# Substitutions in a minibinder against a bacterial phosphatase domain

The target was a bacterial phosphotyrosine protein phosphatase I domain-containing protein.

Target sequence: MMILFVCQSNVGRSQVAHGFFQSMSKHESMTAGTEVEQIMAEYPAPTRMVKDDPRHRNSIPYMKGQGIDISENLRDQLTQEMVVEVDRVIVMADRETWPDYLRSADNVTAWDMTDPVGRDAEFAGQIFDEIKSRVEKLVAEIG

Starting minibinder: MKSKKEISLEDFIFDFYQRLKERAEENGVKYFPSHVSWWVEYLLTRLEELREENDNEEEFEEKMYELAEEILEEFIEQEIKKKKKQ

Modelled complex:
């Protein structure tokens, strides 16, 4: 199976979910963000890596504490081709940022995960702990 | 539930968020949710670096307010330059 984890920035929630999924499952996952292209056009960075977007402040340290390094993972803009190519899409982005092809797709599940941006490590960690729990359930469901 | 440090940092971030929006509106700058989130996390990253460079609490506090003002100016300058390039 191929799972696509989506958030807004592709720096936090989707990367955390992906890191846990890859550590727990024999299946593959990918990540994307709904607002990656827009931000990269406005604020060019040396690379597409997570570490080159300031919004990694809570996600990189949290995952490092879990034994998982997401710092050099890539930020990718969500595309229609990605949604069509994967078996399931898990979205953790505000609905106002969803493109039309995501709203109309039949392989999409939304996880209501608060955006940890601007929050301290304890609050962000609670969000990431909940993501871990949901990934554990997902892995158990798909075998 | 929040400690004095968490309340103080939280209040500082909330104030920065409000000032960023106010400055954008005063200058006719459009922005979207990821603009706000990017600049907030940029400020927080810069504050962490400043904390590592400054052991003196009083000096850190003075510099953190100066840094927030610098970052607000940086935001507005970048957005004004983009409008003139259009």

All structures and binding changes described here were predicted by computer, not measured in the lab.

## Around the target's Tyr43 and Arg55

The first variant changed Gln78 to His and Lys82 to Leu in helix 3 of the starting binder, which had no reliable pose from which to read contacts. When the pair was introduced, predicted binding improved, and this became the working design. His78 hydrogen-bonded to the backbone of target Glu42 and lay against Tyr43, while Leu82 rested on Glu42. Together they probably helped seat the helix.

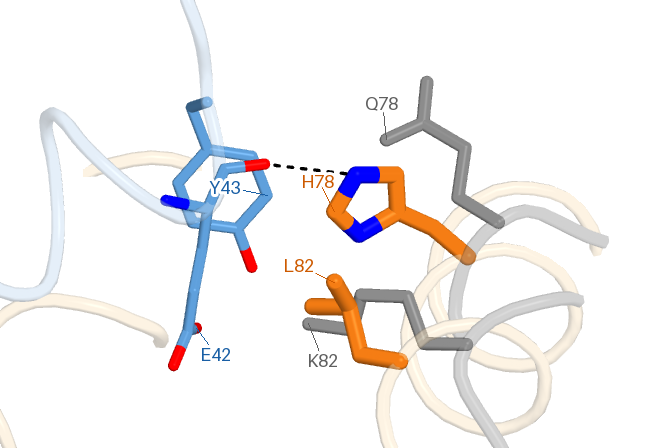
Gln78 to His and Lys82 to Leu, with old side chains gray, new ones orange, and target Glu42 and Tyr43 blue. These views use one predicted model apiece and draw its polar contacts as dashes; the description keeps to bonds found in a majority of the models.

In helix 2, Trp39 to Val was paired with Tyr42 to Leu. Trp39 had packed against and hydrogen-bonded to target Tyr43, and Tyr42 had covered target Pro54. Once both were replaced, the binder was predicted to hold far more loosely, and the variant was dropped. No dependable pose remained, suggesting that the smaller aliphatic side chains could not stand in for one or both aromatics.

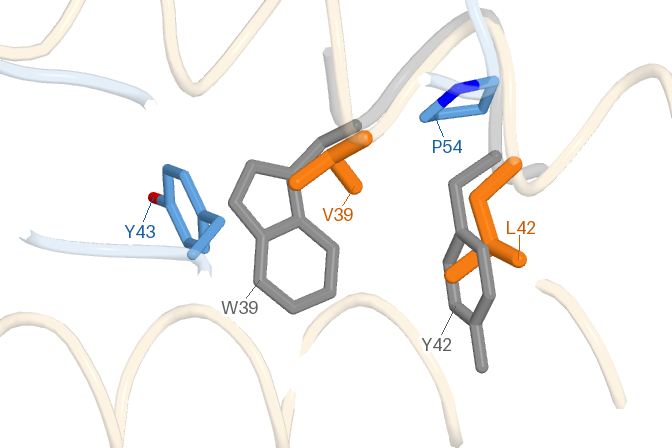
Trp39 to Val and Tyr42 to Leu, overlaid on the earlier pose beside target Tyr43 and Pro54.

Next came Phe32 to Tyr in a loop and Glu41 to Leu in helix 2. Phe32 had touched target Gln38. Glu41 had lain against target Pro54, Arg55, Arg57 and Val117, forming a salt bridge with Arg57 and a hydrogen bond to the Gly118 backbone. This variant was expected to bind far less strongly and was discarded. It could not be placed reliably. Leucine can make neither polar bond, a plausible cause, though the tyrosine may have contributed.

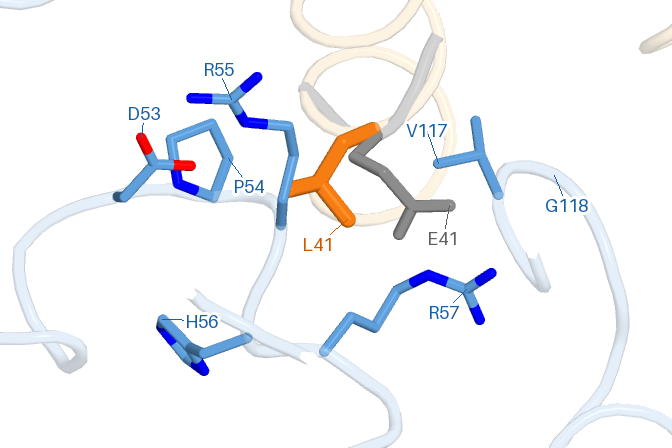
Glu41 to Leu, overlaid on the earlier pose among target Pro54, Arg55, Arg57, Val117 and Gly118.

Glu10 to Ile in helix 1 accompanied Pro33 to Leu at the start of helix 2. Glu10 had formed a salt bridge with target Arg119, while Pro33 only grazed target Gln8, Glu35 and Thr97. Introducing them sharply lowered predicted binding, and neither was kept. The pose became uncertain, perhaps because proline's rigid backbone had shaped the helix's first turn, although the lost charge pair could not be excluded.

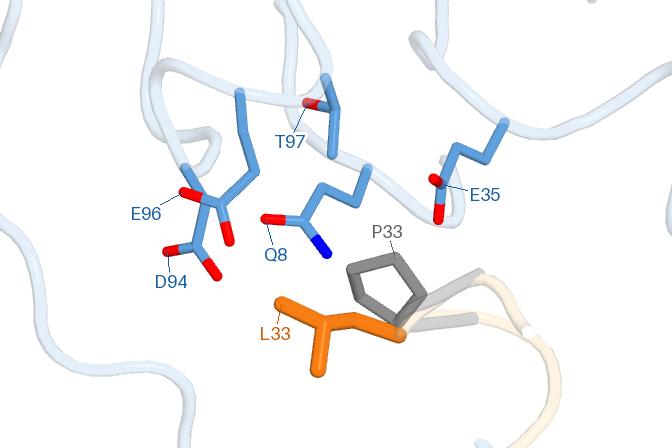
Pro33 to Leu, overlaid on the earlier pose near target Gln8, Glu35 and Thr97.

Ser37 to Asp altered a helix 2 residue that hydrogen-bonded to target Arg55 and sat against Val117. The computed result was a setback, so serine stayed. The variant had no well-defined pose. Despite the nearby arginine, a larger, charged group may have been hard to accommodate beside a nonpolar valine.

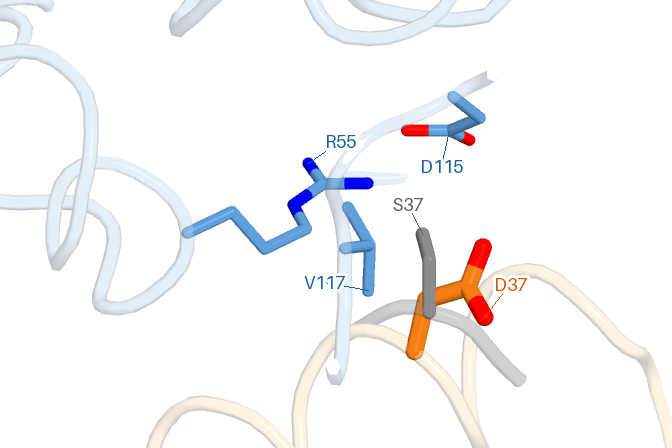
Ser37 to Asp, with target Arg55, Asp115 and Val117.

Glu79 to Met replaced a helix 3 residue that hydrogen-bonded to target Tyr43 and lay near Glu42. The predicted verdict was improvement, and Met79 joined the working design. Methionine only brushed target Tyr43, so the gain likely came from removing a negative charge that repelled target Glu42.

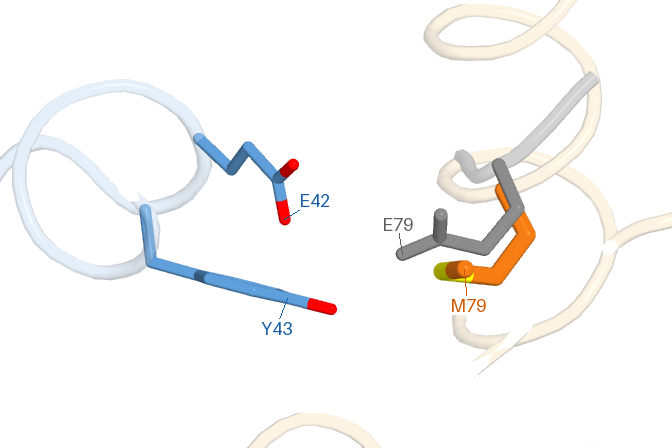
Glu79 to Met, with target Glu42 and Tyr43.

## Along the target's Pro54, His56 and Arg57

Tyr42 to Ala changed the helix 2 residue resting on target Pro54. When it was introduced, modelled binding declined, and tyrosine was retained. Alanine scarcely reached the proline, and binder Trp38 lost its packing against target Arg55. The tyrosine ring probably both covered Pro54 and supported the tryptophan one turn away.

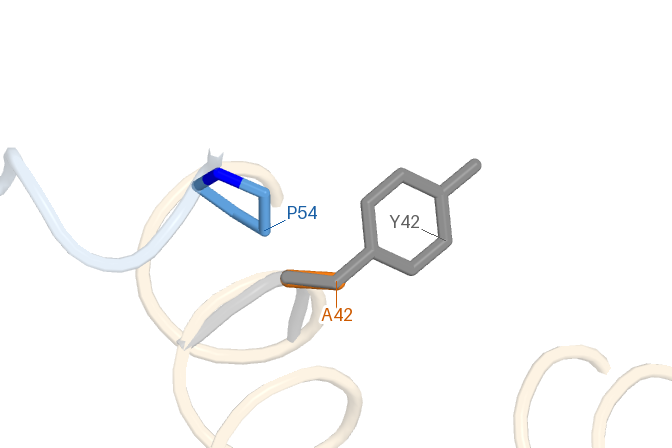
Tyr42 to Ala, with target Pro54.

Leu44 to Met in helix 2 came with His78 to Ser. Leu44 had contacted target Arg57 and Gly118, and His78 had engaged the target's Glu42 backbone and Tyr43. With both in place, the binder was predicted to bind more tightly, and both were carried forward. Met44 kept only the Arg57 contact and Ser78 merely skimmed Tyr43, so the contacts did not explain the gain.

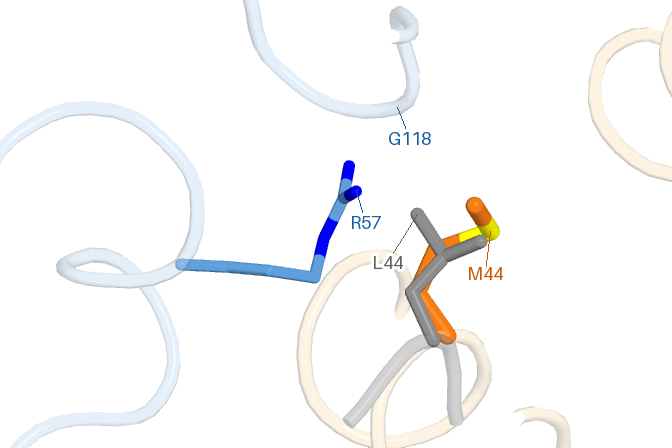
Leu44 to Met, with target Arg57 and Gly118.

Thr45 to Leu in helix 2 was combined with Ser78 to His. Thr45 had made only glancing contact with target Pro54 and Arg57, as had Ser78 with target Tyr43. The variant was expected to bind more strongly and became the working design. Leu45 settled against target Pro54, His56 and Arg57, and His78 recovered its earlier contacts. Binder Glu10 gained a salt bridge with target Arg119 and no longer sat near Asp120. Fuller nonpolar packing and the restored hydrogen bond may both have helped.

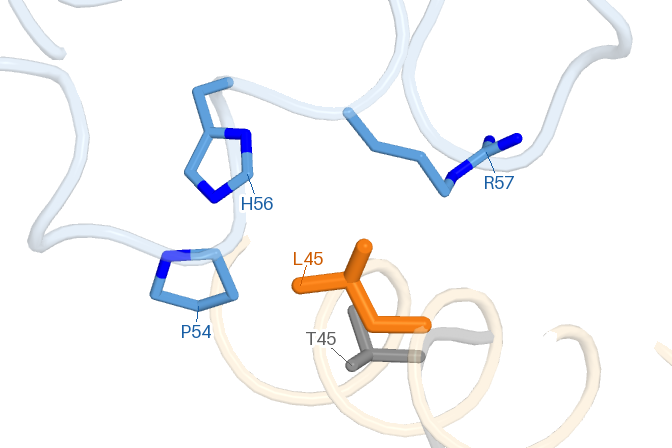
Thr45 to Leu, with target Pro54, His56 and Arg57.

## The binder's loop before helix 2

Phe32 to Leu changed the loop residue lying against target Glu35, Gln38 and Ile39. Introducing it raised predicted binding, and it was kept. Leu32 still met Glu35 and Gln38, while binder His35 took up the contact with Ile39 and binder Pro33 eased off Glu35. The smaller side chain may have let the neighbouring helix settle better.

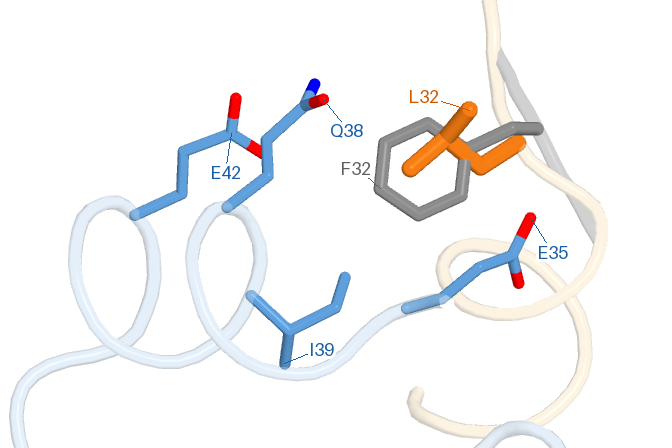
Phe32 to Leu, with target Glu35, Gln38, Ile39 and Glu42.

Leu32 to Asn was tried with His78 to Ala, changing the residues that met target Glu35 and Gln38, and target Glu42 and Tyr43, respectively. The prediction was a large setback, and both were set aside. Asn32 hardly reached Gln38, and Ala78 made no lasting contact. Binder Ser34 also lost its packing and backbone hydrogen bond with target Glu35. Either substitution could have loosened the interface.

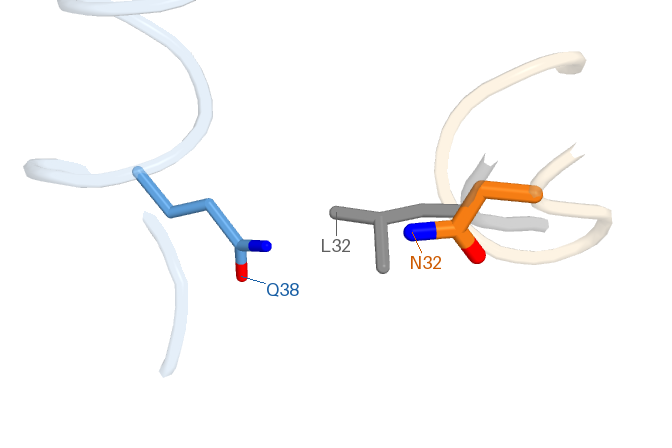
Leu32 to Asn near target Gln38, with the old binder overlaid on the new pose.

## The middle of helix 2

Trp38 to Tyr was paired with Met44 to Ala. Trp38 had nestled among target Tyr43, Pro54 and Arg55, and Met44 against target Arg57. The computed verdict was impairment, leaving the working design unchanged. Both new residues kept those partners, and Tyr38 added target Asp53. However, binder Leu32 and Ser34 lost contacts with target Glu35, suggesting a cost beyond the substituted sites.

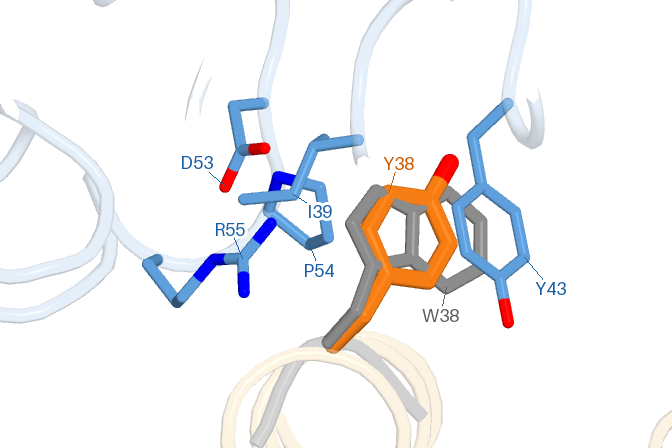
Trp38 to Tyr, with target Tyr43, Asp53, Pro54 and Arg55.

Trp38 to Tyr was then made alone, at the same site among target Tyr43, Pro54 and Arg55. When it was introduced, predicted binding declined steeply, so tryptophan stayed. Tyrosine reached the same residues, but binder Ile13 came away from target Gly118, and binder Leu32 from target Glu35 and Gln38. The larger ring probably set how the whole binder sat. Ala44 had apparently softened the loss in the previous variant, for reasons the contacts left unclear.

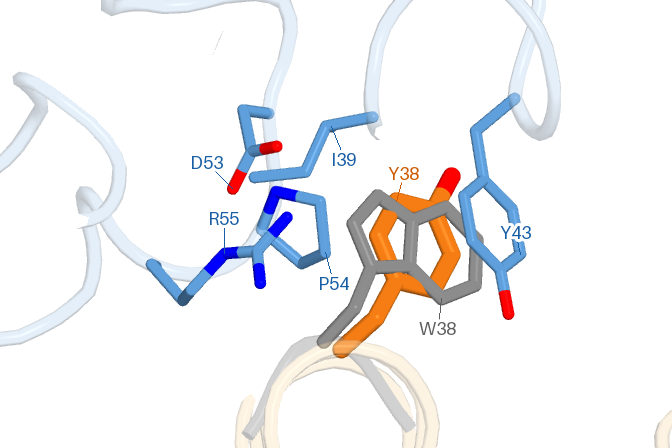
Trp38 to Tyr, with target Ile39, Tyr43, Pro54 and Arg55.

Trp38 to Thr revisited that site, alongside Gln86 to His at the binder's end, which had no steady target contact. With these substitutions, the binder was modelled as holding far more loosely, and neither was adopted. Thr38 touched target Tyr43 and Pro54 and hydrogen-bonded to Arg55, while His86 stayed free. Binder Glu10, Ile13 and Leu32 all lost contacts, again suggesting that tryptophan's bulk positioned distant parts of the interface.

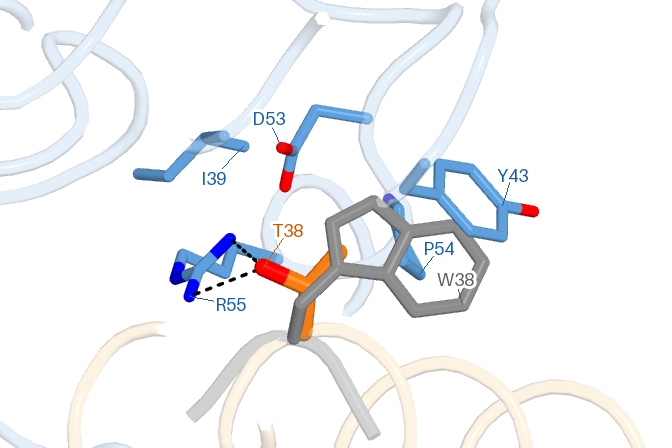
Trp38 to Thr, with target Tyr43, Pro54 and Arg55.

Val40 to Leu came with Glu41 to Asp. Val40 had leaned on target Val117, while Glu41 spanned target Pro54, Arg55, Arg57, Val117 and Gly118. The variant was expected to bind far less strongly and was dropped. The pose shifted, leaving Leu40 without a steady partner. Asp41 kept the Arg57 salt bridge but lost the Gly118 hydrogen bond. Glutamate's reach may therefore matter as well as its charge, though the bulkier leucine could also have moved the binder.

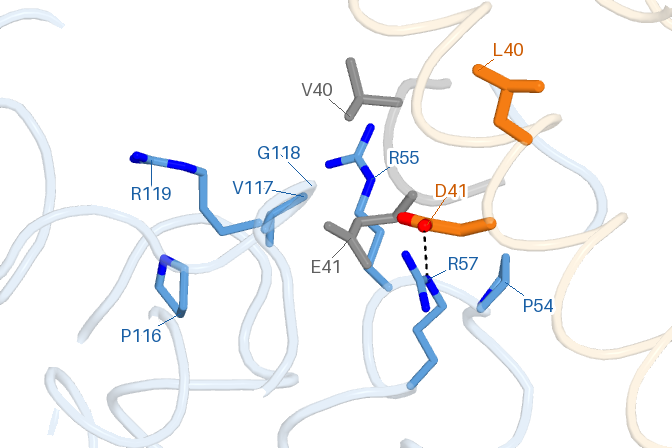
Val40 to Leu and Glu41 to Asp, with target Pro54, Arg57, Val117 and Gly118.

## The flanking helices and the first turn of helix 2

Glu10 to Trp was combined with Leu82 to Ile. Glu10 had paired with target Arg119, and Leu82 had rested on target Glu42. Introducing them left predicted binding about the same, and the working design was retained. Trp10 lay against target Gly118 and Arg119, and Ile82 still met Glu42. New packing may have offset the missing salt bridge.

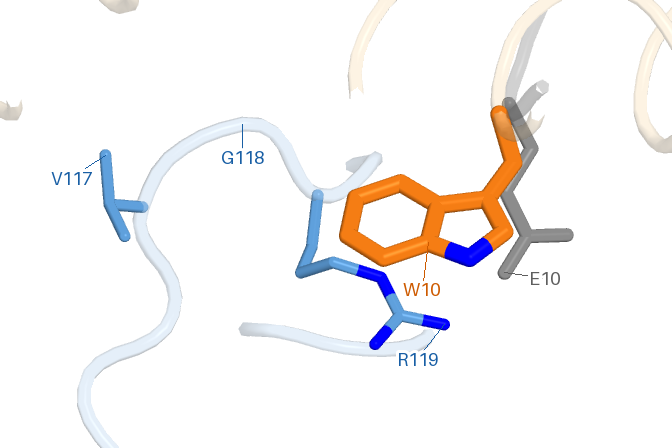
Glu10 to Trp, with target Val117, Gly118 and Arg119.

Pro33 to Trp accompanied Trp39 to Met. Pro33 had lightly touched target Gln8, Glu35, Glu96 and Thr97, while Trp39 held target Tyr43 through packing and a hydrogen bond. The modelled result was a large setback, and the pair was discarded. Trp33 hydrogen-bonded to target Asp115 and met Val117, but Met39 only grazed Tyr43, and binder Glu48 stopped packing against target Arg57. The new contacts apparently could not make up for losing the proline, the original tryptophan, or both.

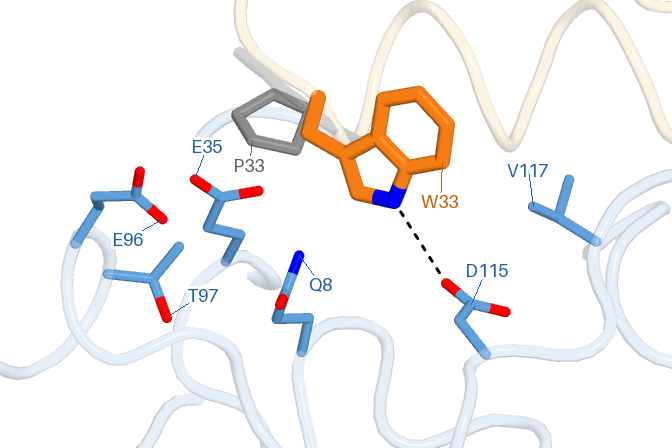
Pro33 to Trp, with target Gln8, Glu35, Asp115 and Val117.

His35 to Ile replaced a helix 2 residue that sat against target Ile39 and Tyr43 and hydrogen-bonded to Glu42. The predicted verdict was severe impairment, so histidine stayed. Isoleucine touched the same residues without the hydrogen bond, and binder Ser34 now bonded to target Arg55 through backbone instead of side chain. Nonpolar packing seemed a poor replacement for histidine's polar ring.

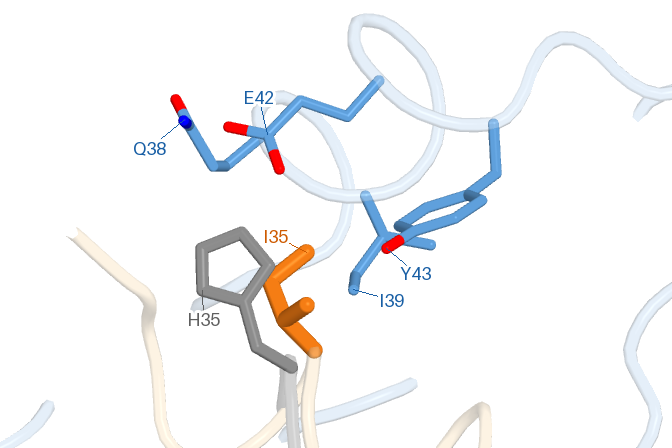
His35 to Ile, with target Gln38, Ile39, Glu42 and Tyr43.

## The whole interface

The best design carried Phe32 to Leu, Leu44 to Met, Thr45 to Leu, Gln78 to His, Glu79 to Met and Lys82 to Leu. It had a confidently modelled interface and was predicted to bind far better than the start.

Final sequence: MKSKKEISLEDFIFDFYQRLKERAEENGVKYLPSHVSWWVEYLMLRLEELREENDNEEEFEEKMYELAEEILEEFIEHMIKLKKKQ

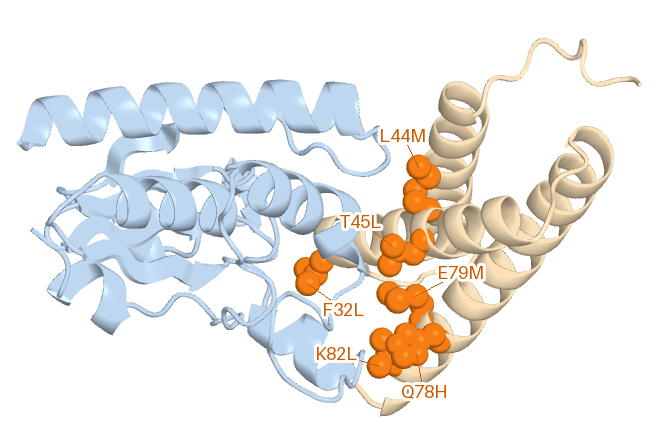
The final complex, with the target pale blue, the binder pale orange, and side chains that differ from the start as orange spheres.

The predictions favored an interface carried by binder helix 2. Single substitutions supported tryptophan at 38 among target Tyr43, Pro54 and Arg55, tyrosine at 42 over Pro54, a hydrogen-bonding histidine at 35 facing Glu42, and a small, neutral serine at 37 beside Val117. Paired substitutions pointed less directly to glutamate at 41 linking target Arg57 and Gly118, tryptophan at 39 on Tyr43, and leucine at 45 against Pro54, His56 and Arg57, along with binder Pro33 and Val40.

Around that core, the predictions favored leucine over phenylalanine at binder position 32 and uncharged methionine at 79. His78 and Leu82 suited the patch at target Glu42, although positions 10, 44, 78 and 82 each accepted an alternative in some combination. The changes to avoid were shrinking the central aromatics, trading the polar bonds of binder His35 or Glu41 for nonpolar bulk, and placing an acid at binder position 37 or 79.